A glutamine stands near the beginning of a helix, just past a proline-rich loop, on the target, a 4Fe-4S ferredoxin-type domain-containing protein from Alphaproteobacteria. An 88-residue minibinder is modelled against this site. Every structure and binding outcome here is a prediction from a modelled interface, not a measurement.

Target sequence: MSADEMLNRVAAGLGPFGLVPRGCFVFDQQTQAPTMIGHVASKSVIMVGHFGSAIWPHFVEWRRTHSNVTDPLDTWSKEVLFNVASQVGAIAVFPSDQPYQPFQQWAKRAEGLTASPLGLLIHPQYGLWHAFRGALLFDYEIEMPQPSSLTHPCDICLEKPCLSACPVNAFSENSFEVGRCRDYLSSQGFECMDNGCKARLACPVGQEHAYLQDQQRFHMSAFA

Starting binder: MSKFFKLTDKKNLIEADPFDPDDGNYVIEVNEKQKEKFLKVLSQTDPEVPVPNMELVEKNGKYYVAFLDSKDATDEEIEKAIKYLLKM

Co-folded model of the target and the binder:
Amino acid sequence: MSADEMLNRVAAGLGPFGLVPRGCFVFDQQTQAPTMIGHVASKSVIMVGHFGSAIWPHFVEWRRTHSNVTDPLDTWSKEVLFNVASQVGAIAVFPSDQPYQPFQQWAKRAEGLTASPLGLLIHPQYGLWHAFRGALLFDYEIEMPQPSSLTHPCDICLEKPCLSACPVNAFSENSFEVGRCRDYLSSQGFECMDNGCKARLACPVGQEHAYLQDQQRFHMSAFA
Amino acid sequence: MSKFFKLTDKKNLIEADPFDPDDGNYVIEVNEKQKEKFLKVLSQTDPEVPVPNMELVEKNGKYYVAFLDSKDATDEEIEKAIKYLLKM
């Protein structure tokens, strides 16, 4: 089966849920295959995620009948990806599950992304408004041209408003004072809890793709 | 203190002096507990957790964390990065 045909099958399985394939690559010495996942030797991976709030209406609909589920977004993601993995003969792996896999390295390799000063991977079109939800591992090579990053958006962003927008200055270059943020959220940070992270919102890249307020509130509530 | 290796290309890991500014990336050998800690951080793709400019590399059954773009780092910056990793 050609790489294009497999990507199309994966995309077709994911699309009804607002998920998309987000690049793929063949493991090598720089980005090494996972060892001992299900005793299947993995040779390649298709990354899975979303842009903007594409998943949100599908997740909300699912949640109407799953109101008491722990970690509902992760649980929903797993239900979707396990089904697609079964259909295409892949093994699904997830960021939250052991054995942990270097999803950030995989994401960088799959789409040529780099980190913003906030430590979040930044997309040249979607900014910070995207996520990876899991990955599909294959026991054969799926060969696709690797993406190249022509311009890292932060290299041309002189002012870096993301680093100055936090009301408690929890962010500095590649560092996040989690305790300072959580202390603020529990005492005075009601605007952040309700509307999302001010540092993330201050990024000028892809602002039209910012998550819906309900989604941002969900993520902040899960973090806090 | 863990050994430091320079990561110069996909096929080579070389031992590097973390305090030689002409070296490429600095690396630190990590044990199994440190590897699992780093993987937990590197697995996170959801907001509010920093994505360190670091990679986990395996060579000959040993694991290393490479500090990407570290060749111009000061001794203080390298020490901060090591402390950051060890606190995770």

The glutamine is target Gln104. All mutations are in the binder, and each design is compared with the parent sequence, meaning the best one so far.

Q: Binder loop residue Pro50 rests against target Gly119, Ser175 and Phe176, while Lys10 and Pro52 have no steady contact. What follows from Lys10 to His, Pro50 to Glu and Pro52 to Arg?

A: Predicted binding is reduced, and the parent stays. The model cannot place this binder reliably. Replacing two prolines may loosen the loop and put charge beside an aromatic ring, though no mutation is tested alone.

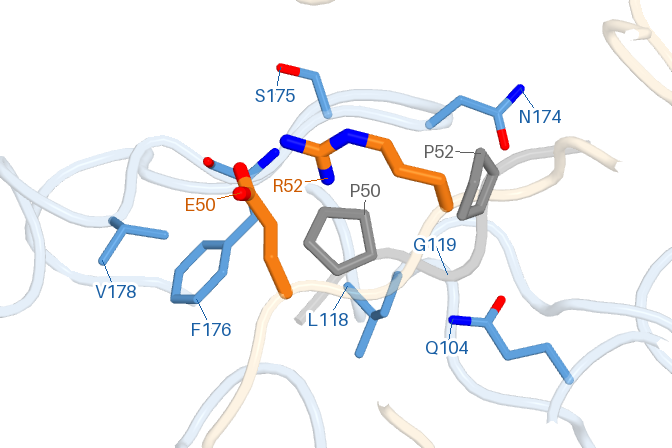
Pro50 to Glu and Pro52 to Arg near target Gly119, Ser175 and Phe176, with old side chains gray, new ones orange and target residues blue. Each close-up shows one of several predicted models, with close polar atoms joined by dashes; only those that persist from model to model count as bonds in the text.

Q: Glu58, on a binder strand, lies against target Gln32. How does Glu58 to Ile fare?

A: Predicted affinity is higher, and this becomes the parent sequence. Ile58 keeps the Gln32 contact and adds a backbone-to-backbone hydrogen bond with target Gln30. The binder shifts, bringing its Thr45 against target Pro95. Isoleucine favors strand geometry, which may help position the backbone.

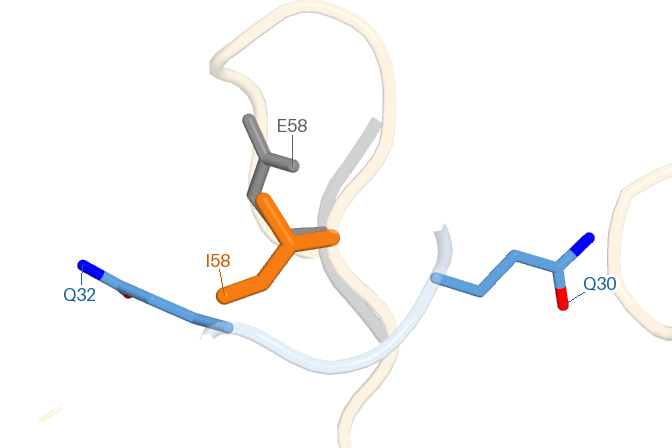
Glu58 to Ile beside target Gln30 and Gln32.

Q: In the binder's first helix, Leu39 contacts target Pro102 and Lys40 contacts target Tyr100. What do Leu39 to Phe and Lys40 to Tyr do?

A: Predicted binding is sharply reduced, so both are dropped. No dependable pose emerges. Aromatic rings can stack well on proline and tyrosine, but this pair may be too bulky here.

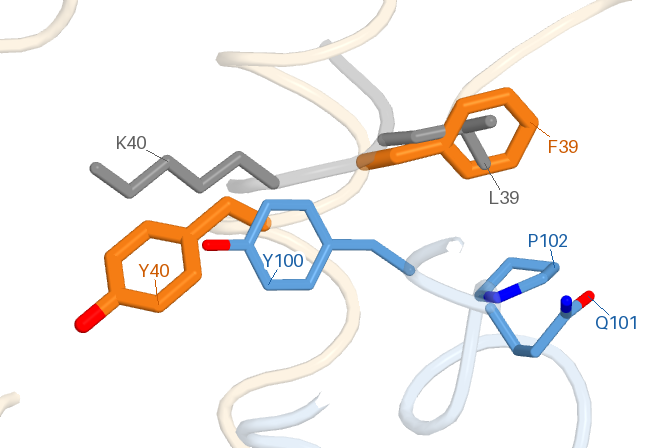
Leu39 to Phe and Lys40 to Tyr by target Tyr100, Gln101 and Pro102.

Q: In the same helix, Leu42 leans on target Pro102, and its backbone hydrogen-bonds to that of target Phe103 and Gln104. What about Leu42 to Arg?

A: The parent is kept, as predicted affinity is much lower. The binder's placement becomes uncertain. A long, charged side chain probably substitutes poorly for leucine's nonpolar fit against the proline.

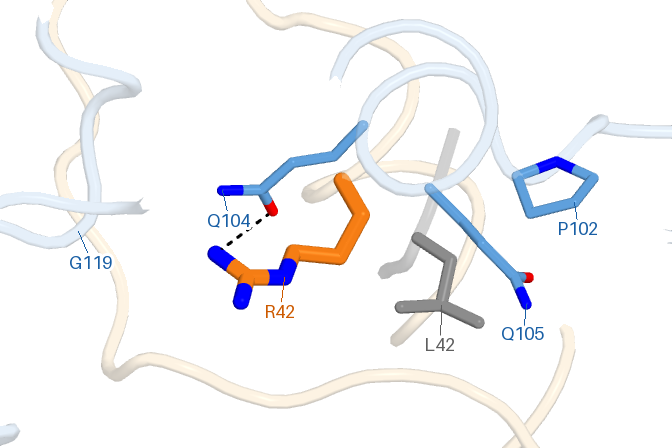
Leu42 to Arg near target Pro102, Gln104 and Gln105.

Q: In the following loop, the backbone of Gln44 hydrogen-bonds to target Gln104. Thr45 touches target Pro95, Phe103 and Phe132, and hydrogen-bonds to the Phe132 backbone. What comes of Gln44 to Leu with Thr45 to Leu?

A: Predicted binding is reduced and neither is kept. The model settles on no clear arrangement. Leucine lacks threonine's hydroxyl and takes more room, which could matter, but the change at 44 may also contribute.

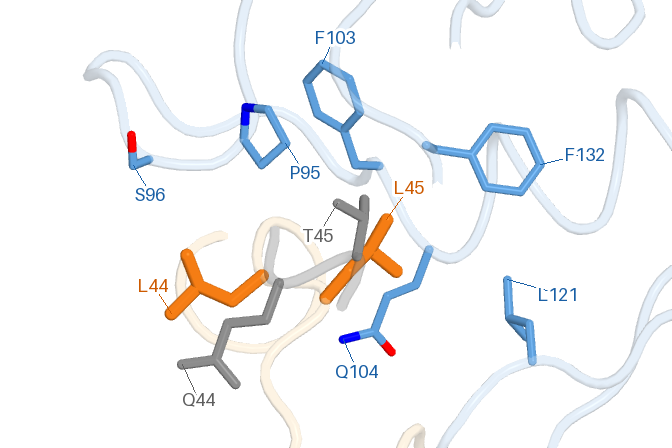
Gln44 to Leu and Thr45 to Leu near target Pro95, Phe103, Gln104 and Phe132.

Q: Binder Glu36 grazes target Tyr100, Leu39 meets target Pro102, and Val51 sits against target Gln104. How do Glu36 to Phe, Leu39 to Phe and Val51 to Ala turn out?

A: This design has much lower predicted affinity and is discarded. It lacks a trustworthy pose. Phe39 again accompanies a large loss, hinting at crowding, although the ring at 36 or the smaller side chain at 51 could be responsible.

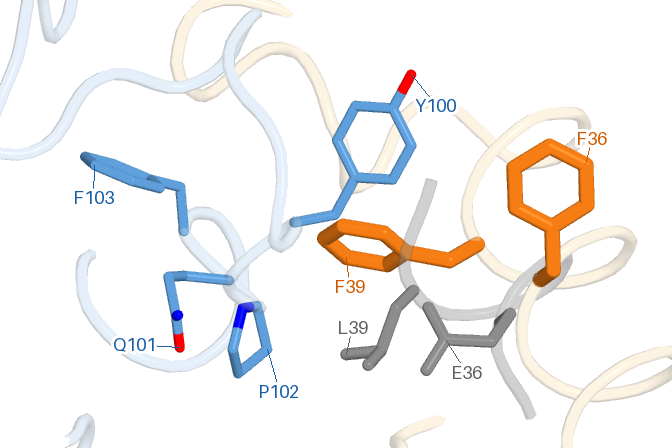
Glu36 to Phe and Leu39 to Phe, laid onto the earlier design's pose, near target Tyr100, Pro102 and Phe103.

Q: Loop residue Glu48 contacts target Phe223, and strand residue Val57 only brushes target Gln30. What is the effect of Glu48 to Phe with Val57 to Ile?

A: Predicted binding is improved, and both enter the parent sequence. Phe48 nestles among target Cys197, His219, Met220 and Phe223, while Ile57 still just brushes Gln30. The pose shifts and binder Ile58 loses its backbone bond to Gln30. A ring should suit these aromatic and sulfur-bearing neighbors better than a carboxylate, so Phe48 is the likelier cause, though it is not isolated.

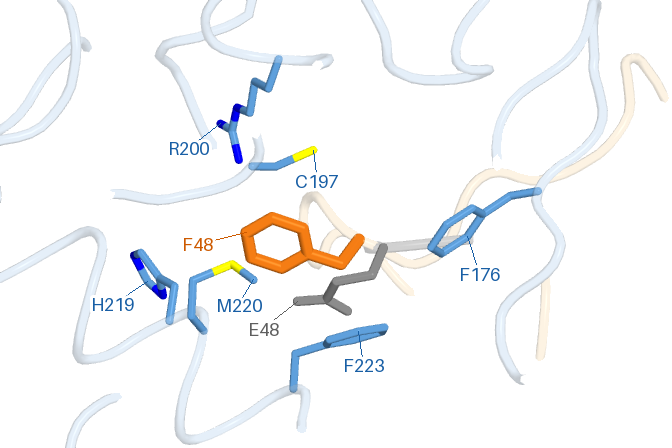
Glu48 to Phe among target Cys197, His219, Met220 and Phe223.

Q: Leu42 now touches target Gln105 as well as Pro102, and strand residue Glu55 also lies against Gln105. What happens with Leu42 to Gln and Glu55 to Thr?

A: Predicted affinity is far lower, leaving the parent in place. No convincing complex is found. A polar residue at 42 may again cost nonpolar packing, with Thr55's share unknown.

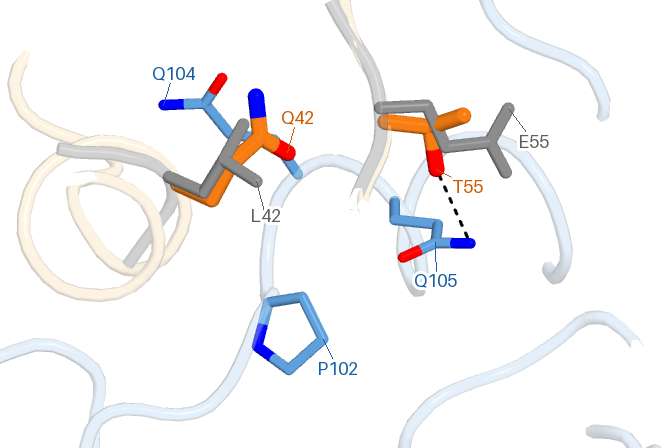
Leu42 to Gln and Glu55 to Thr near target Pro102, Gln104 and Gln105.

Q: Leu42 has those same contacts, and its helix neighbor Ser43 touches target Tyr100 and hydrogen-bonds to the backbone of target Pro95. How do Leu42 to Lys and Ser43 to Thr compare?

A: Predicted binding is reduced, so the parent stands. Lys42 keeps the backbone bonds and gains a hydrogen bond to target Gln104, but leaves Pro102 and Gln105. Thr43 bonds to the target backbone at Pro95 and Gln101. Binder Asp46 gains a salt bridge with target Arg200, while Phe48 trades target Met220 and Phe223 for Leu118 and Leu120. The added polar bonds seem not to repay the lost packing.

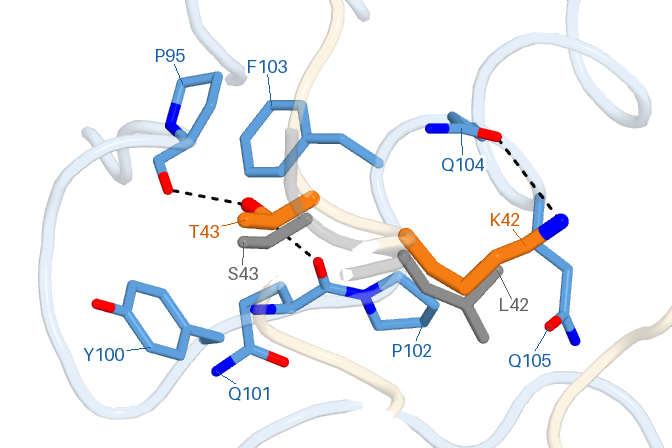
Leu42 to Lys and Ser43 to Thr near target Pro95, Tyr100, Pro102 and Gln104.

Q: Binder loop residues Pro21 and Ala73 have no steady target contact. What results from Pro21 to Glu and Ala73 to Ser?

A: Predicted affinity is higher, and both are carried forward. Neither new residue holds a contact with the target, so the interface does not explain the gain.

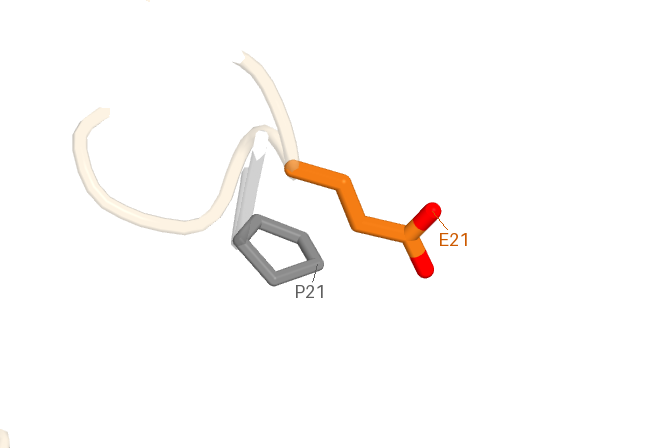
Pro21 to Glu, with the old binder laid onto the new pose and no target residue close enough to draw.

Q: Lys11, on a binder strand, only just reaches target Gln30. What does Lys11 to Tyr do?

A: Predicted binding is essentially unchanged, and Lys11 stays. Tyrosine finds no lasting partner, suggesting that the faint original contact matters little.

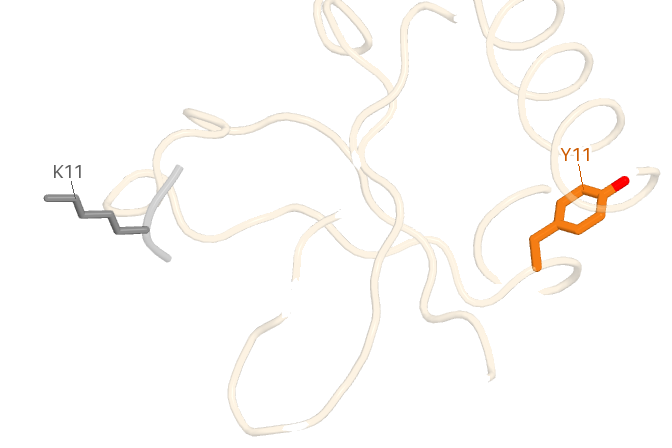
Lys11 to Tyr, with the old binder laid onto the new pose and no target residue within drawing range.

Q: Leu39 rests on target Pro102 and Glu55 on target Gln105. What follows from Leu39 to Ala with Glu55 to Lys?

A: Neither is retained, because predicted affinity is lower. In a shifted pose, Ala39 touches target Tyr100 and Lys55 still meets Gln105. Binder Asn53 gains a hydrogen bond to target Lys108, but Leu42 loses target Pro102, Pro50 loses target Gly119, and Val51 comes off target Gln104. Alanine may be too small to seat the helix, though Lys55 could also drive the shift.

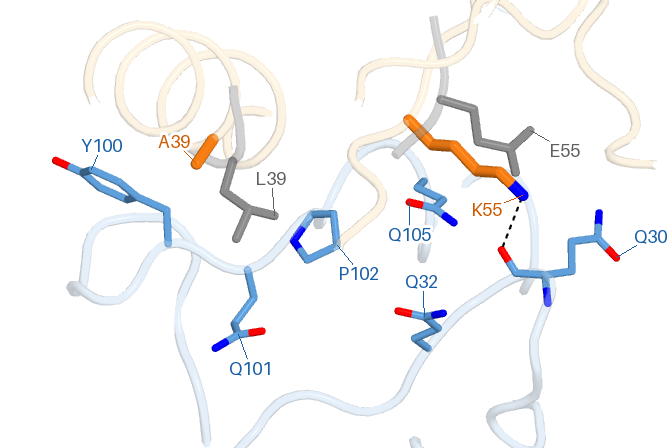
Leu39 to Ala and Glu55 to Lys near target Tyr100, Pro102 and Gln105.

Q: Phe19 in a loop, Met54 in a strand and Asp75 in the binder's second helix all lack steady target contacts. How do Phe19 to Ile, Met54 to Ile and Asp75 to Pro fare?

A: Predicted binding is improved, giving a new parent sequence. None gains a steady contact, and binder Pro50 even loses target Gly119 and Phe176. The contacts offer no explanation; an effect on the binder's own fold is possible.

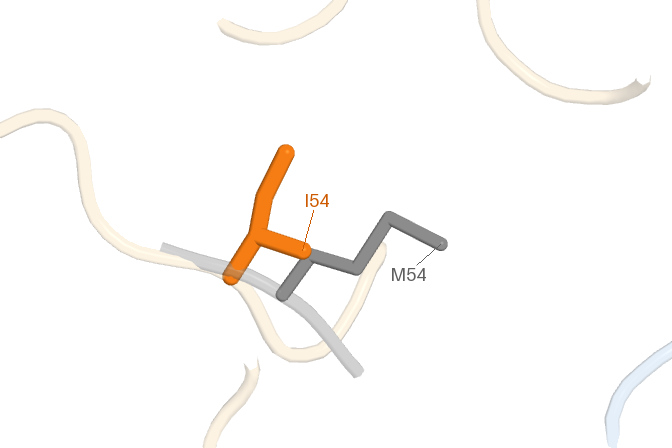
Met54 to Ile, with no target residue near enough to show.

Q: Ala66, on another binder strand, makes no steady contact with the target. What about Ala66 to Ile?

A: Higher predicted affinity brings Ile66 into the parent. It stays clear of the target, yet binder Pro50 regains target Gly119 and Phe176, while Phe48 loses target Cys197. The larger side chain may support the interface from within the binder.

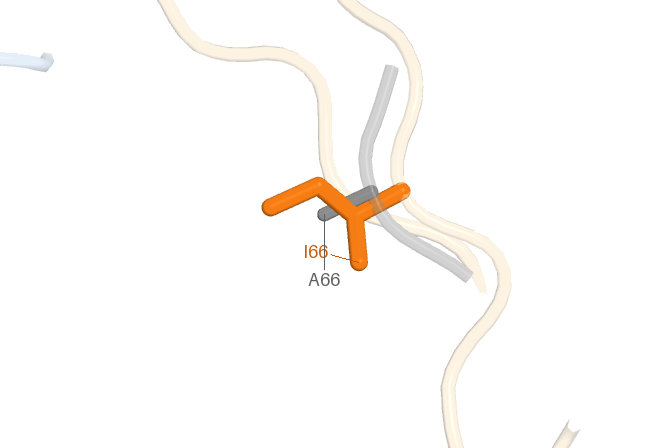
Ala66 to Ile, with no target residue close enough to appear.

Q: Ser43 hydrogen-bonds to the backbone of target Pro95 and touches target Tyr100. What comes of Ser43 to Tyr?

A: Predicted binding is greatly reduced, and serine stays. Tyr43 contacts target Pro95, Ser96 and Tyr100 but loses the hydrogen bond, and binder Pro50 comes away from target Gly119 and Phe176. Serine and threonine both make that bond, so the site probably needs a hydroxyl on a short side chain.

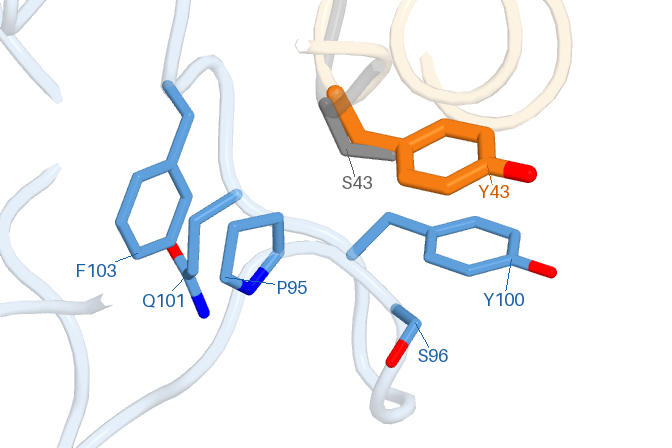
Ser43 to Tyr beside target Pro95, Ser96 and Tyr100.

Q: Glu55 lies against target Gln105, and the backbone of Leu56 hydrogen-bonds to it. What is the effect of Glu55 to Leu with Leu56 to Val?

A: Predicted binding is about unchanged, so the parent remains. Both leave Gln105 and only skim the target around Thr31. Binder Pro50 and Val51 lose their links to target Gly119, while Phe48 gains target Phe171, Phe176 and Cys197. These gains and losses may cancel.

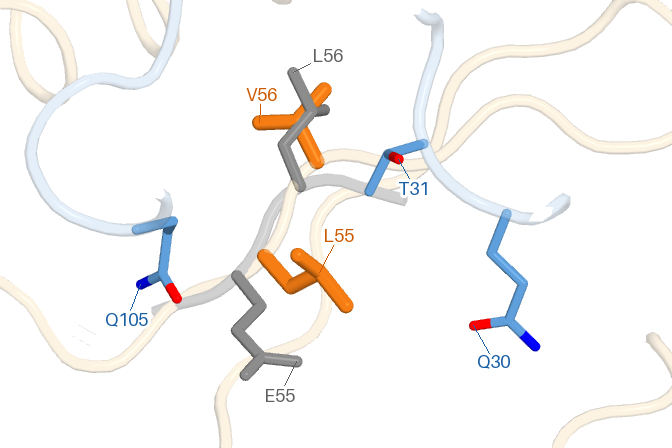
Glu55 to Leu and Leu56 to Val near target Gln30, Thr31 and Gln105.

The best design overall is the one that introduces Ala66 to Ile. It also carries Ile19, Glu21, Phe48, Ile54, Ile57, Ile58, Ser73 and Pro75. Its predicted affinity is far higher than the starting binder's, and its interface is modelled with confidence.

Final binder: MSKFFKLTDKKNLIEADPIDEDDGNYVIEVNEKQKEKFLKVLSQTDPFVPVPNIELIIKNGKYYVIFLDSKDSTPEEIEKAIKYLLKM

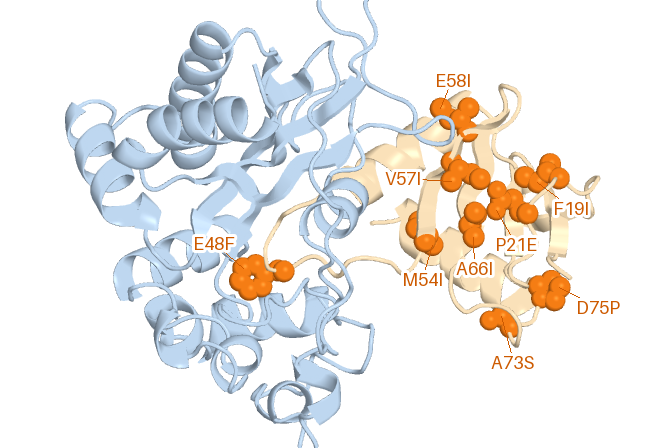
The final complex, with the target pale blue, the binder pale orange and side chains that differ from the start as orange spheres.

The predictions favor a binder whose backbone, at 41, 42 and 44, hydrogen-bonds around target Phe103 and Gln104. They favor leucines at binder 39 and 42 against target Pro102, a small hydroxyl residue at 43 for the backbone of target Pro95, and threonine at 45 beside target Pro95 and Phe103. Beyond the helix, they favor an aromatic ring at 48 against target His219, Met220 and Phe223, with Pro50 and Val51 holding the loop by target Gly119. Isoleucine is preferred at 58, by target Gln30 and Gln32, and at 66, away from the interface.

The clearest things to avoid are arginine at 42 and tyrosine at 43. Other polar residues at 42, larger or smaller side chains at 39, and replacement of the loop prolines at 50 and 52 are also disfavored, though only in combination with other mutations.